User: One valine on an exposed strand of the target, a peptidyl-prolyl cis-trans isomerase from a Gammaproteobacteria bacterium, meets both a strand and the helix of this 71-residue minibinder. How are the two arranged?

Target sequence: MRIAEGARVTLHFCLSLADGQEIDRTPDGSPATFVVGDGSLPEGFERALFGLEAGATERLEMPPEKAFGLSREENVMLMPVEKFDPGIDLEPGVVVAFSGPDGDRPGVIRSLQGALVVVDFNHPLAGKCLILEVSILAVEAADEVVDEVRWV

Starting design: RRYRIYEFYEYIEFGGKRYRFRVTVIIDEEDDDEDFLIAAKPEGVESDDELELLLAKLIMYVIRRIRRRLR

Computed backbone of the complex, before any changes:
């Protein structure tokens, strides 16, 4: 069976920057399991896995458009300090995520400029080329709810 | 104004170290939609490159998990 929408996939992975810096990996003996389309992986990562079968081992180059997108200046916003609830420390390096229509992705506070907070809504890995190394252990049809579906 | 505030620690392992993040979740109880704000900051980070990778992991695993639970 080949990986496609709705498939349940068990794999090992290692995600790194193009220069070799490791970002994350599955531990030995502890593979990850997910269902394609369940929101566990970015869509570009899922599409890169399409067509692979159990037993496949691949090293996939992920340019920004297939990973976390390009870094864009329009994603850096100035927000009044009054938009932030009391009790939030407004300092560089704080990640903020808002509910509501524009809350699709978190932002990073980059600086304060008087009564304005500079929030960068680009993903921290935006603009970066990534390397995704995968070993596909199993590909199954996902036709029901699994006993443990998300916490891998 | 009425808010529910939750504060707790999360941890991320990176480069053989374990980094702590203080997470604050603020929920506006006077809004029918129960608007929320999640804020998190890594502690003990020494370089900008290290910070960016930690923020990436924080977003990918911790913030994403919390948002799913809050919708």
């Amino acid at each position: 069976m080949r990986i496609a929408e709705g498939a349940r996939v068990t794999l090992h992975f290692c995600l790194s920057l193009a220069d070799g810096q490791e970002i994350d990996r599955t531990p030995d003996g502890s593979p990850a399991t997910f269902v394609v389309g369940d929101g566990s992986l970015p869509e570009g990562f899922e599409r890169a896995l399409f067509g692979l079968e159990a037993g496949a081992t691949e090293r996939l180059e992920m340019p920004p458009e297939k990973a976390f997108g390009l870094s864009r200046e329009e994603n850096v916003m100035l927000m009044p300090v009054e938009k932030f609830d009391p009790g939030i420390d407004l300092e560089p390096g704080v990640v903020v995520a808002f509910s509501g229509p524009d809350g699709d992705r978190p932002g990073v506070i980059r600086s304060l400029q008087g009564a304005l907070v500079v929030v960068d809504f680009n993903h921290p890995l935006a603009g970066k080329c990534l390397i995704l190394e995968v070993s596909i252990l199993a590909v199954e049809a996902a036709d029901e709810v699994v006993d443990e579906v998300r916490w891998v | 104004r009425r808010y529910r505030i939750y504060e707790f620690y999360e941890y991320i392992e990176f480069g053989g170290k374990r980094y702590r993040f203080r997470v604050t979740v603020i929920i506006d109880e006077e809004d029918d939609d129960e608007d929320f704000l999640i804020a998190a900051k890594p502690e003990g980070v020494e370089s900008d490159d290290e910070l960016e990778l930690l923020l990436a992991k924080l977003i990918m695993y911790v913030i994403r998990r919390i948002r799913r639970r809050l919708r």

Model: That valine is the target's V95. The binder's third strand pairs with the target's backbone at V95, A97 and S99, while its helix covers V95, P124 and L125. All structures and outcomes here are computed, with no experiment to confirm them.

User: What does the first trial, E7→K + K41→R + L55→Q, do?

Model: Computed binding goes up. On the binder's third strand, R41 adds a salt bridge to the target's E91. In the helix, Q55 keeps leucine's contacts with the target's V95, V108 and P124, and its amide hydrogen-bonds to the G93 backbone. K7 only grazes the target. The added polar bonds probably help, though no mutation is isolated. All three carry forward into the best design so far.

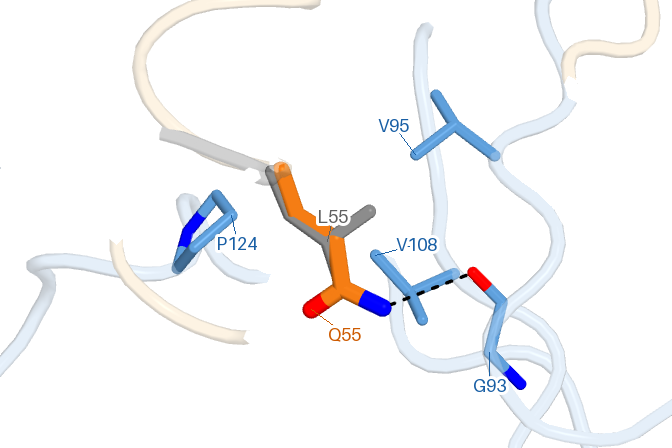
L55→Q near the target's G93, V95, V108 and P124, with the old side chain gray, the new one orange and target residues blue. Only one of the repeated predictions is pictured each time, with dashes for its possible hydrogen bonds; the text follows the consensus of the predictions, so the two can differ.

User: And R41→F + I59→M + Y61→K + R67→Y on top of that?

Model: Computed binding goes down sharply, and the binder cannot be placed reliably, so there are no new contacts to read. The mutations remove the arginines that pair with the target's E91 and D104, the tyrosine bonded to its D24, and the isoleucine against its V95, P106 and P124.

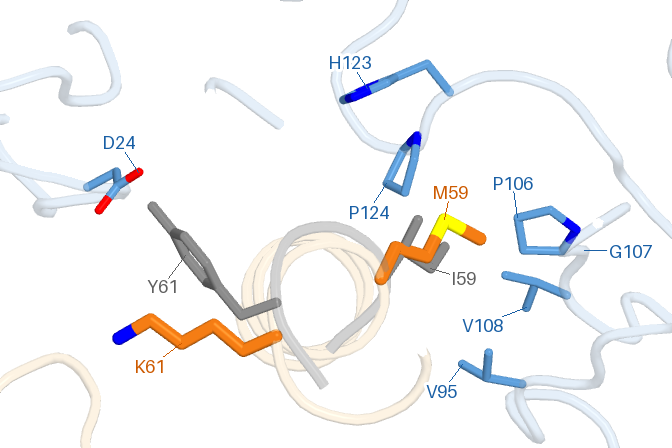
I59→M and Y61→K with the target's D24, V95, P106 and P124.

User: What about L37→Y + A39→S + K57→R + R67→V?

Model: Computed binding goes down. On the pairing strand, Y37 loses leucine's contact with the target's F84, and the binder's T24 and I26 leave the target's I88, perhaps displaced by the larger ring. S39 and R57 keep their predecessors' contacts, while V67 cannot form a salt bridge with the target's D104.

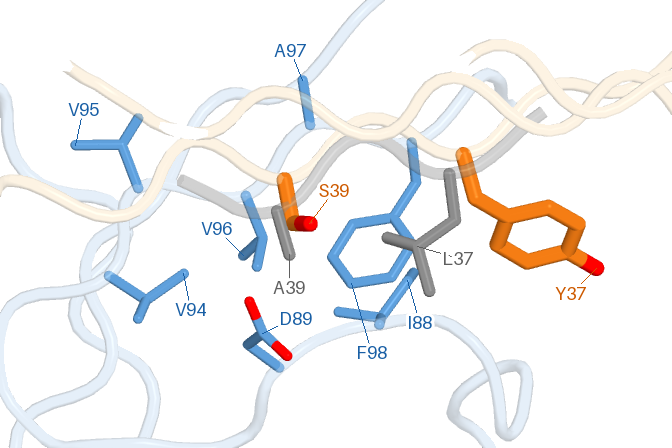
L37→Y and A39→S beside the target's I88, V96 and F98.

User: How does P42→T + E52→D + I63→V fare?

Model: Computed binding goes down a long way. T42, on the third strand, loses proline's contact with the target's G93. In the helix, the shorter D52 still pairs with the target's K128 but no longer reaches P124, and V63 rests against A97. These modest changes hardly explain so large a drop.

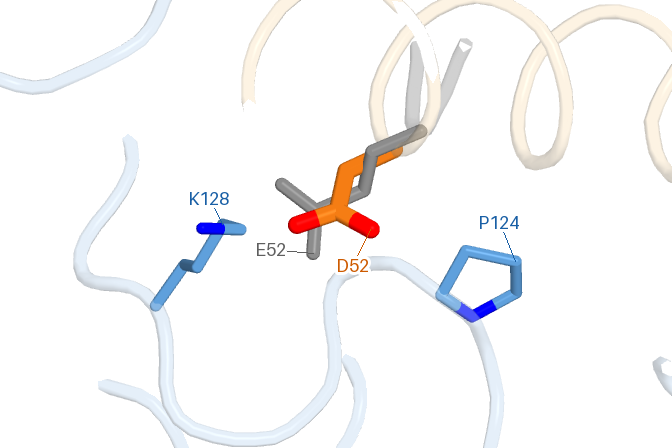
E52→D with the target's P124 and K128.

User: Next is L53→A + L58→I + R64→Y, all in the helix.

Model: Here computed binding goes down. L53 lies against the target's L17 and Q21, whereas the small alanine meets I23 instead, and the binder's E52 loses its packing against the target's P124 and K128. Reduced coverage is a plausible cause. I58 still meets the target's V95, and position 64 has little contact either way.

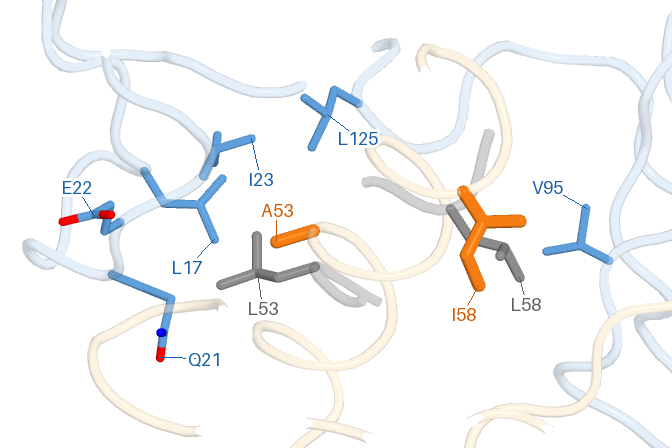
L53→A and L58→I near the target's L17, Q21, I23 and V95.

User: What happens with L58→Q + I59→L + I63→L + R67→Q?

Model: Computed binding goes down steeply, leaving no trustworthy model of the complex. The original residues at 58, 59 and 63 form a nonpolar helix face over the target's V95. Adding an amide and reshaping its neighbors may spoil that fit, and Q67 also lacks the charge that pairs with the target's D104.

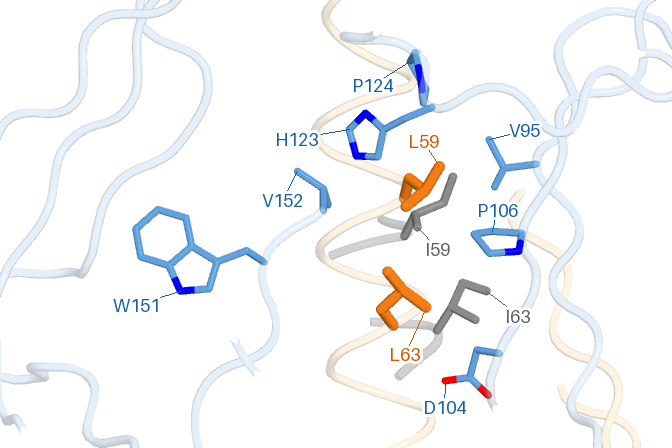
I59→L and I63→L with the target's V95, D104, P106 and P124.

User: And L37→F + R41→D + R67→S?

Model: Computed binding goes down heavily. D41 places a negative charge beside the target's E91, so repulsion in place of a salt bridge is a likely contributor. F37 keeps leucine's contacts and adds the target's V96, while S67 trades the salt bridge with its D104 for a hydrogen bond.

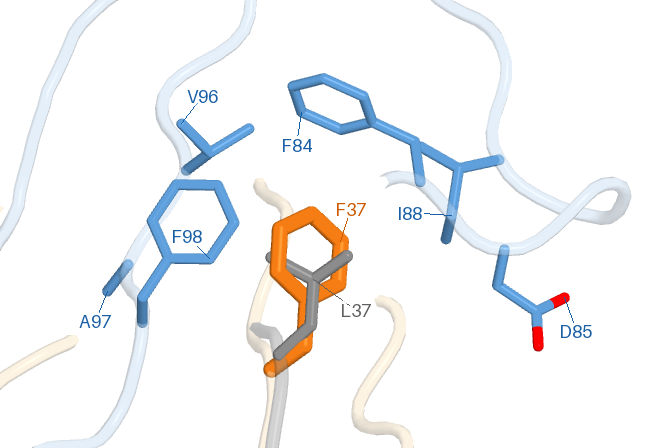
L37→F among the target's F84, I88, V96 and F98.

User: What comes of R41→H + L53→M + M60→I + R67→D?

Model: Computed binding goes down by a wide margin. H41, probably uncharged, loses the salt bridge to the target's E91. Along the helix, M53 swaps the target's L17 for I23, I60 leaves F68 for V152, and D67 turns from D104 to R150. The binder's E52 and Q55 also lose the target's P124, suggesting a less well seated helix.

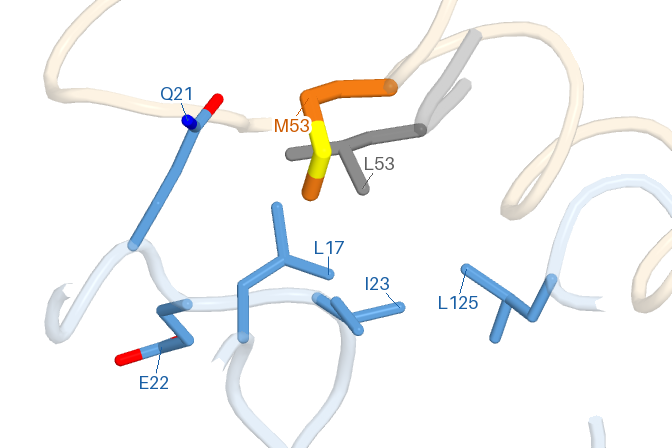
L53→M near the target's L17, Q21 and I23.

User: How about D35→K + L37→N + I38→T + L58→F?

Model: Computed binding holds about level, and the best design so far stands. N37 exchanges nonpolar contacts with the target's F84, I88 and F98 for a hydrogen bond to D85, which may compensate. T38 keeps the strand pairing with the target's A97, a bond made by backbone atoms. F58 still meets the target's V95, and K35, in a loop, only brushes S99.

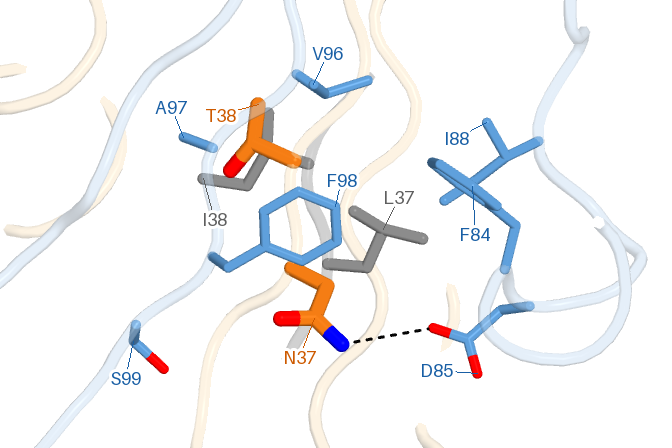
L37→N and I38→T with the target's F84, D85, I88, A97 and F98.

User: What does I38→N + L53→W + A56→V give?

Model: Computed binding goes down markedly. The binder shifts, N38 loses the backbone pairing with the target's A97, and the binder's D35 replaces F36 opposite the target's S99. Asparagine favors strands less than isoleucine or threonine does, which may loosen the alignment. The helix also gains bulk: W53 loses the target's L17, though V56 stays against P124 and L125.

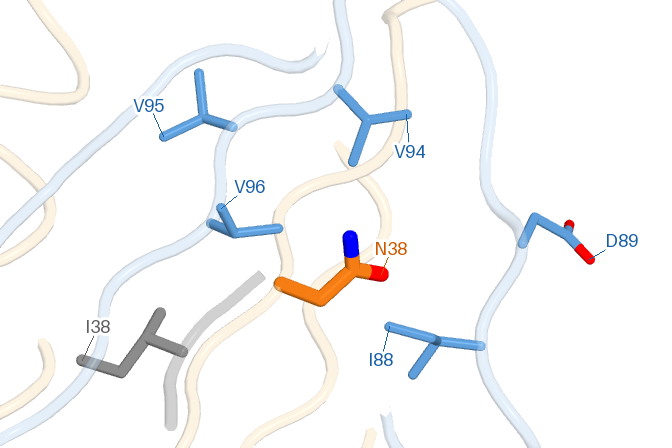
I38→N near the target's I88, V94, V95 and V96, with the old binder laid onto the new pose.

User: And L37→Y + Q55→T + K57→N?

Model: Computed binding goes down substantially. The short T55 retains the target's V95 but loses V108, P124 and the bond to G93. N57 gives up lysine's salt bridge with the target's D24 and its bond to the I23 backbone, while Y37 again loses F84. The helix seems to need longer side chains at these sites.

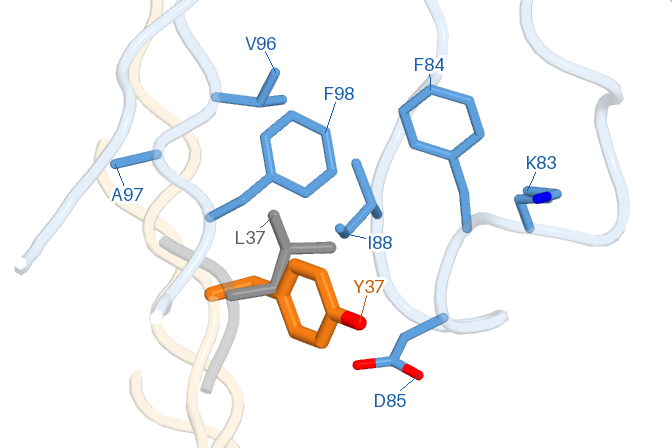
L37→Y beside the target's F84, D85, I88 and F98.

User: What about the helix mutations L51→A + L53→M + I59→L?

Model: Computed binding goes down a great deal. The direct contacts say little about why: L51 only skims the target's G93, M53 adds I23, and L59 has the same partners as isoleucine. However, the binder's E52 loses the target's P124, Q55 loses its bond to G93, and K57 loses its salt bridge to D24. Altered shapes may nudge the helix.

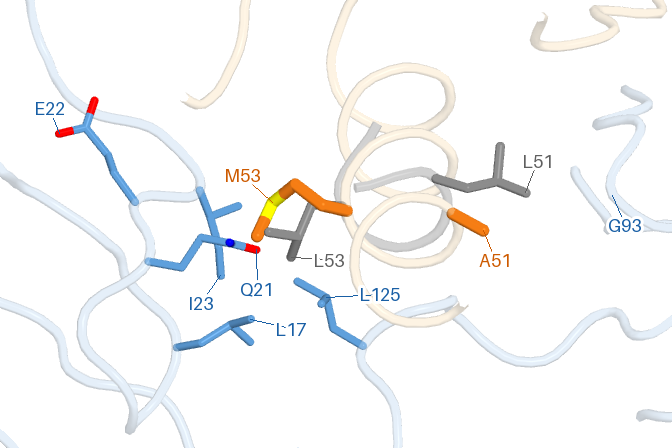
L53→M and L51→A with the target's L17, Q21, I23 and G93.

User: How does F14→L + R22→K + I26→S + A40→L fare?

Model: Computed binding goes up. On the first strand, L14 settles against the target's I23, which phenylalanine only brushes. On the second, K22 forms a salt bridge with the target's D89, and S26 gives up I88 but hydrogen-bonds to D85, suiting that acidic loop. L40 keeps its backbone pairing with the target's V95 and adds side-chain contact there. The credit cannot be divided, and all four join the best design so far.

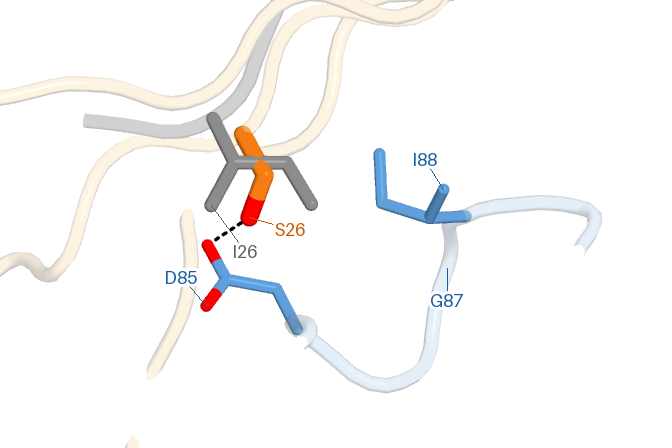
I26→S with the target's D85, G87 and I88.

User: From that design, what does F36→Y + K57→P + L58→S + Y61→K do?

Model: Computed binding goes down sharply. P57 loses lysine's bonds to the target's I23 and D24, and proline tends to distort helices, which may be why the binder's I59 leaves the target's P106 and P124. S58 drifts from the target's V95. Y36 gains a hydrogen bond to the target's D104 and K61 a salt bridge to D24, apparently without compensating.

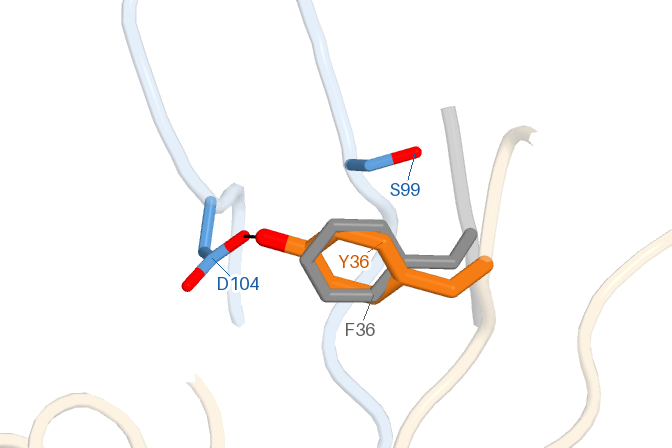
F36→Y beside the target's S99 and D104.

User: And R41→K + Y61→K + R67→V?

Model: Computed binding is essentially unchanged, so the best design so far stays. K41 keeps the salt bridge to the target's E91, though not the one arginine now makes to D89. K61 replaces a hydrogen bond to the target's D24 with a salt bridge. V67 touches the target's D104 without a charge, suggesting that this salt bridge is dispensable, at least in this combination.

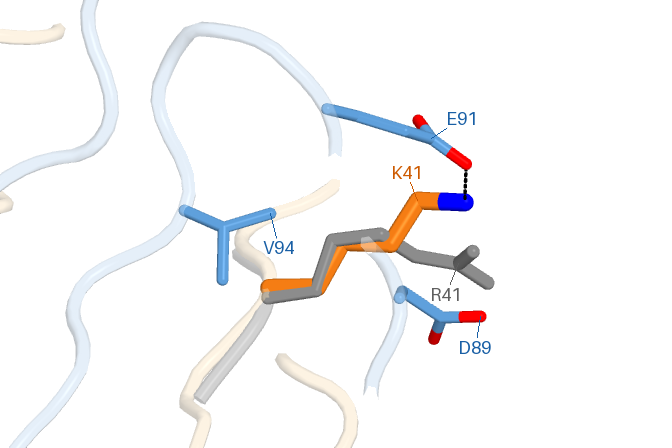
R41→K with the target's D89, E91 and V94.

User: What follows from T24→I + A56→V + M60→Q + R67→H?

Model: Computed binding goes down. V56 adds contacts with the target's H123 and V152, but Q60 abandons F68 and H123, and H67 leaves D104, both moving toward R150. The binder's Q55 loses its bond to the target's G93, so extra bulk at 56 or polarity at 60 may unseat the helix. I24, like threonine, meets the target's I88.

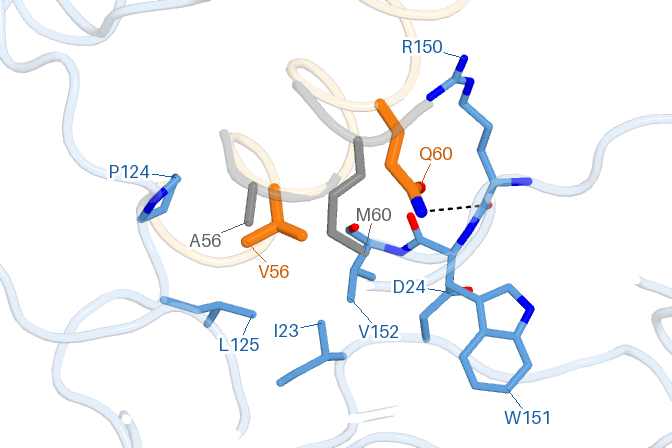
A56→V and M60→Q near the target's P124, L125, R150, W151 and V152.

User: How about L14→K + Q55→N + I59→L + R67→K?

Model: With these, computed binding goes down. N55 still bonds to the target's G93 but, one carbon shorter, misses V108 and P124. L59 loses the target's V95, so thinner packing under the helix is a likely cause. K14 exchanges the target's I23 for a bond to the E22 backbone, and K67 preserves the D104 salt bridge.

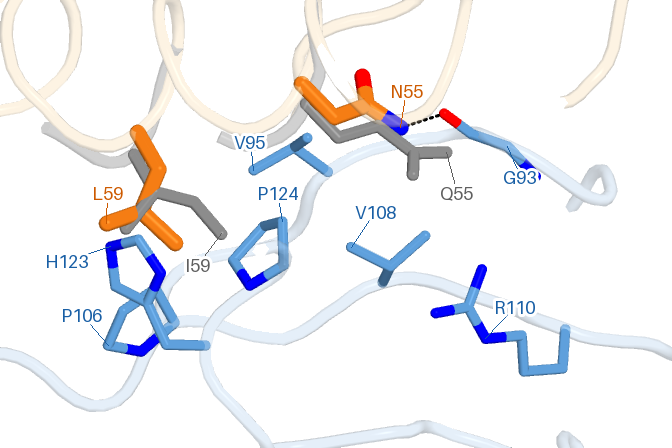
Q55→N and I59→L with the target's G93, V95, P106, V108 and P124.

User: And K7→I + Q55→Y + A56→L + R67→Q?

Model: Computed binding goes down a long way. Y55 loses the target's V95 and P124 and the bond to G93, while L56 also leaves P124. Larger side chains may prop the helix away from that proline. I7 cannot make lysine's hydrogen bond to the target's G87 backbone, and Q67 finds no lasting partner.

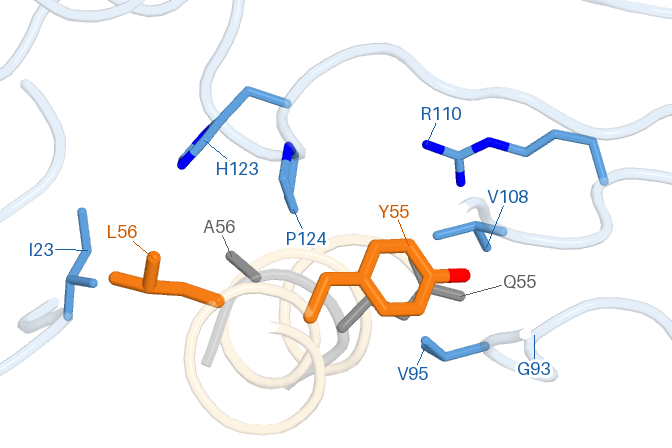
Q55→Y and A56→L near the target's G93, V95, V108 and P124.

User: What does L37→Y + A39→V + P42→K + R67→N do?

Model: Computed binding goes down steeply. The strand pairing slips, with the binder's F36 now opposite the target's A97 instead of S99. Y37 loses the target's F98 and V39 moves from I88 to V94, so added bulk on this strand face may force the shift. K42 and N67 hardly engage the target.

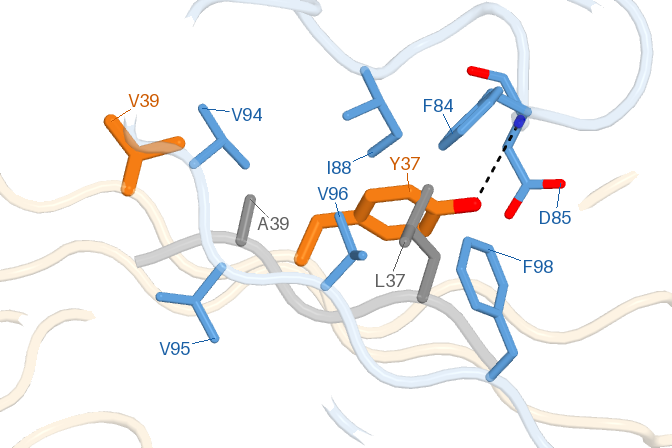
L37→Y and A39→V with the target's F84, D85, I88, V94 and F98, the old binder laid onto the new pose.

User: Which design is best overall?

Model: The one carrying E7→K + F14→L + R22→K + I26→S + A40→L + K41→R + L55→Q. Its computed binding goes up relative to the start, and its interface is predicted with confidence.

Final design: RRYRIYKFYEYIELGGKRYRFKVTVSIDEEDDDEDFLIALRPEGVESDDELELLQAKLIMYVIRRIRRRLR

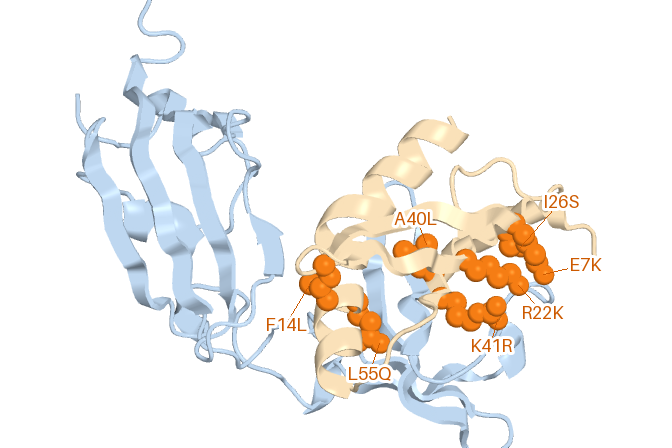
The whole final complex, with the target pale blue, the binder pale orange and side chains that differ from the start as orange spheres.

User: So what does this target want from a binder?

Model: The predictions favor a strand whose positions 36, 38 and 40 pair with the target's S99, A97 and V95, with a branched residue at 38 and leucine at 40. Beside the target's acidic D85, D89 and E91, they favor serine at 26, lysine at 22, and arginine or lysine at 41.

In the helix, they favor Q55, long enough to span the target's V95, V108 and P124 while bonding to G93, along with a small A56 and a branched I59 against the target's P124. The binder's L53 and M60 cover the flanks, and its E52 and K57 pair with the target's K128 and D24. Positions 58, 61 and 67 accept some substitutions.

The predictions disfavor aromatic rings at 37, losing the positive charge at 41, added bulk at 56, leucine at 59 and proline within the helix. Because every trial combines mutations, each of these preferences is an inference.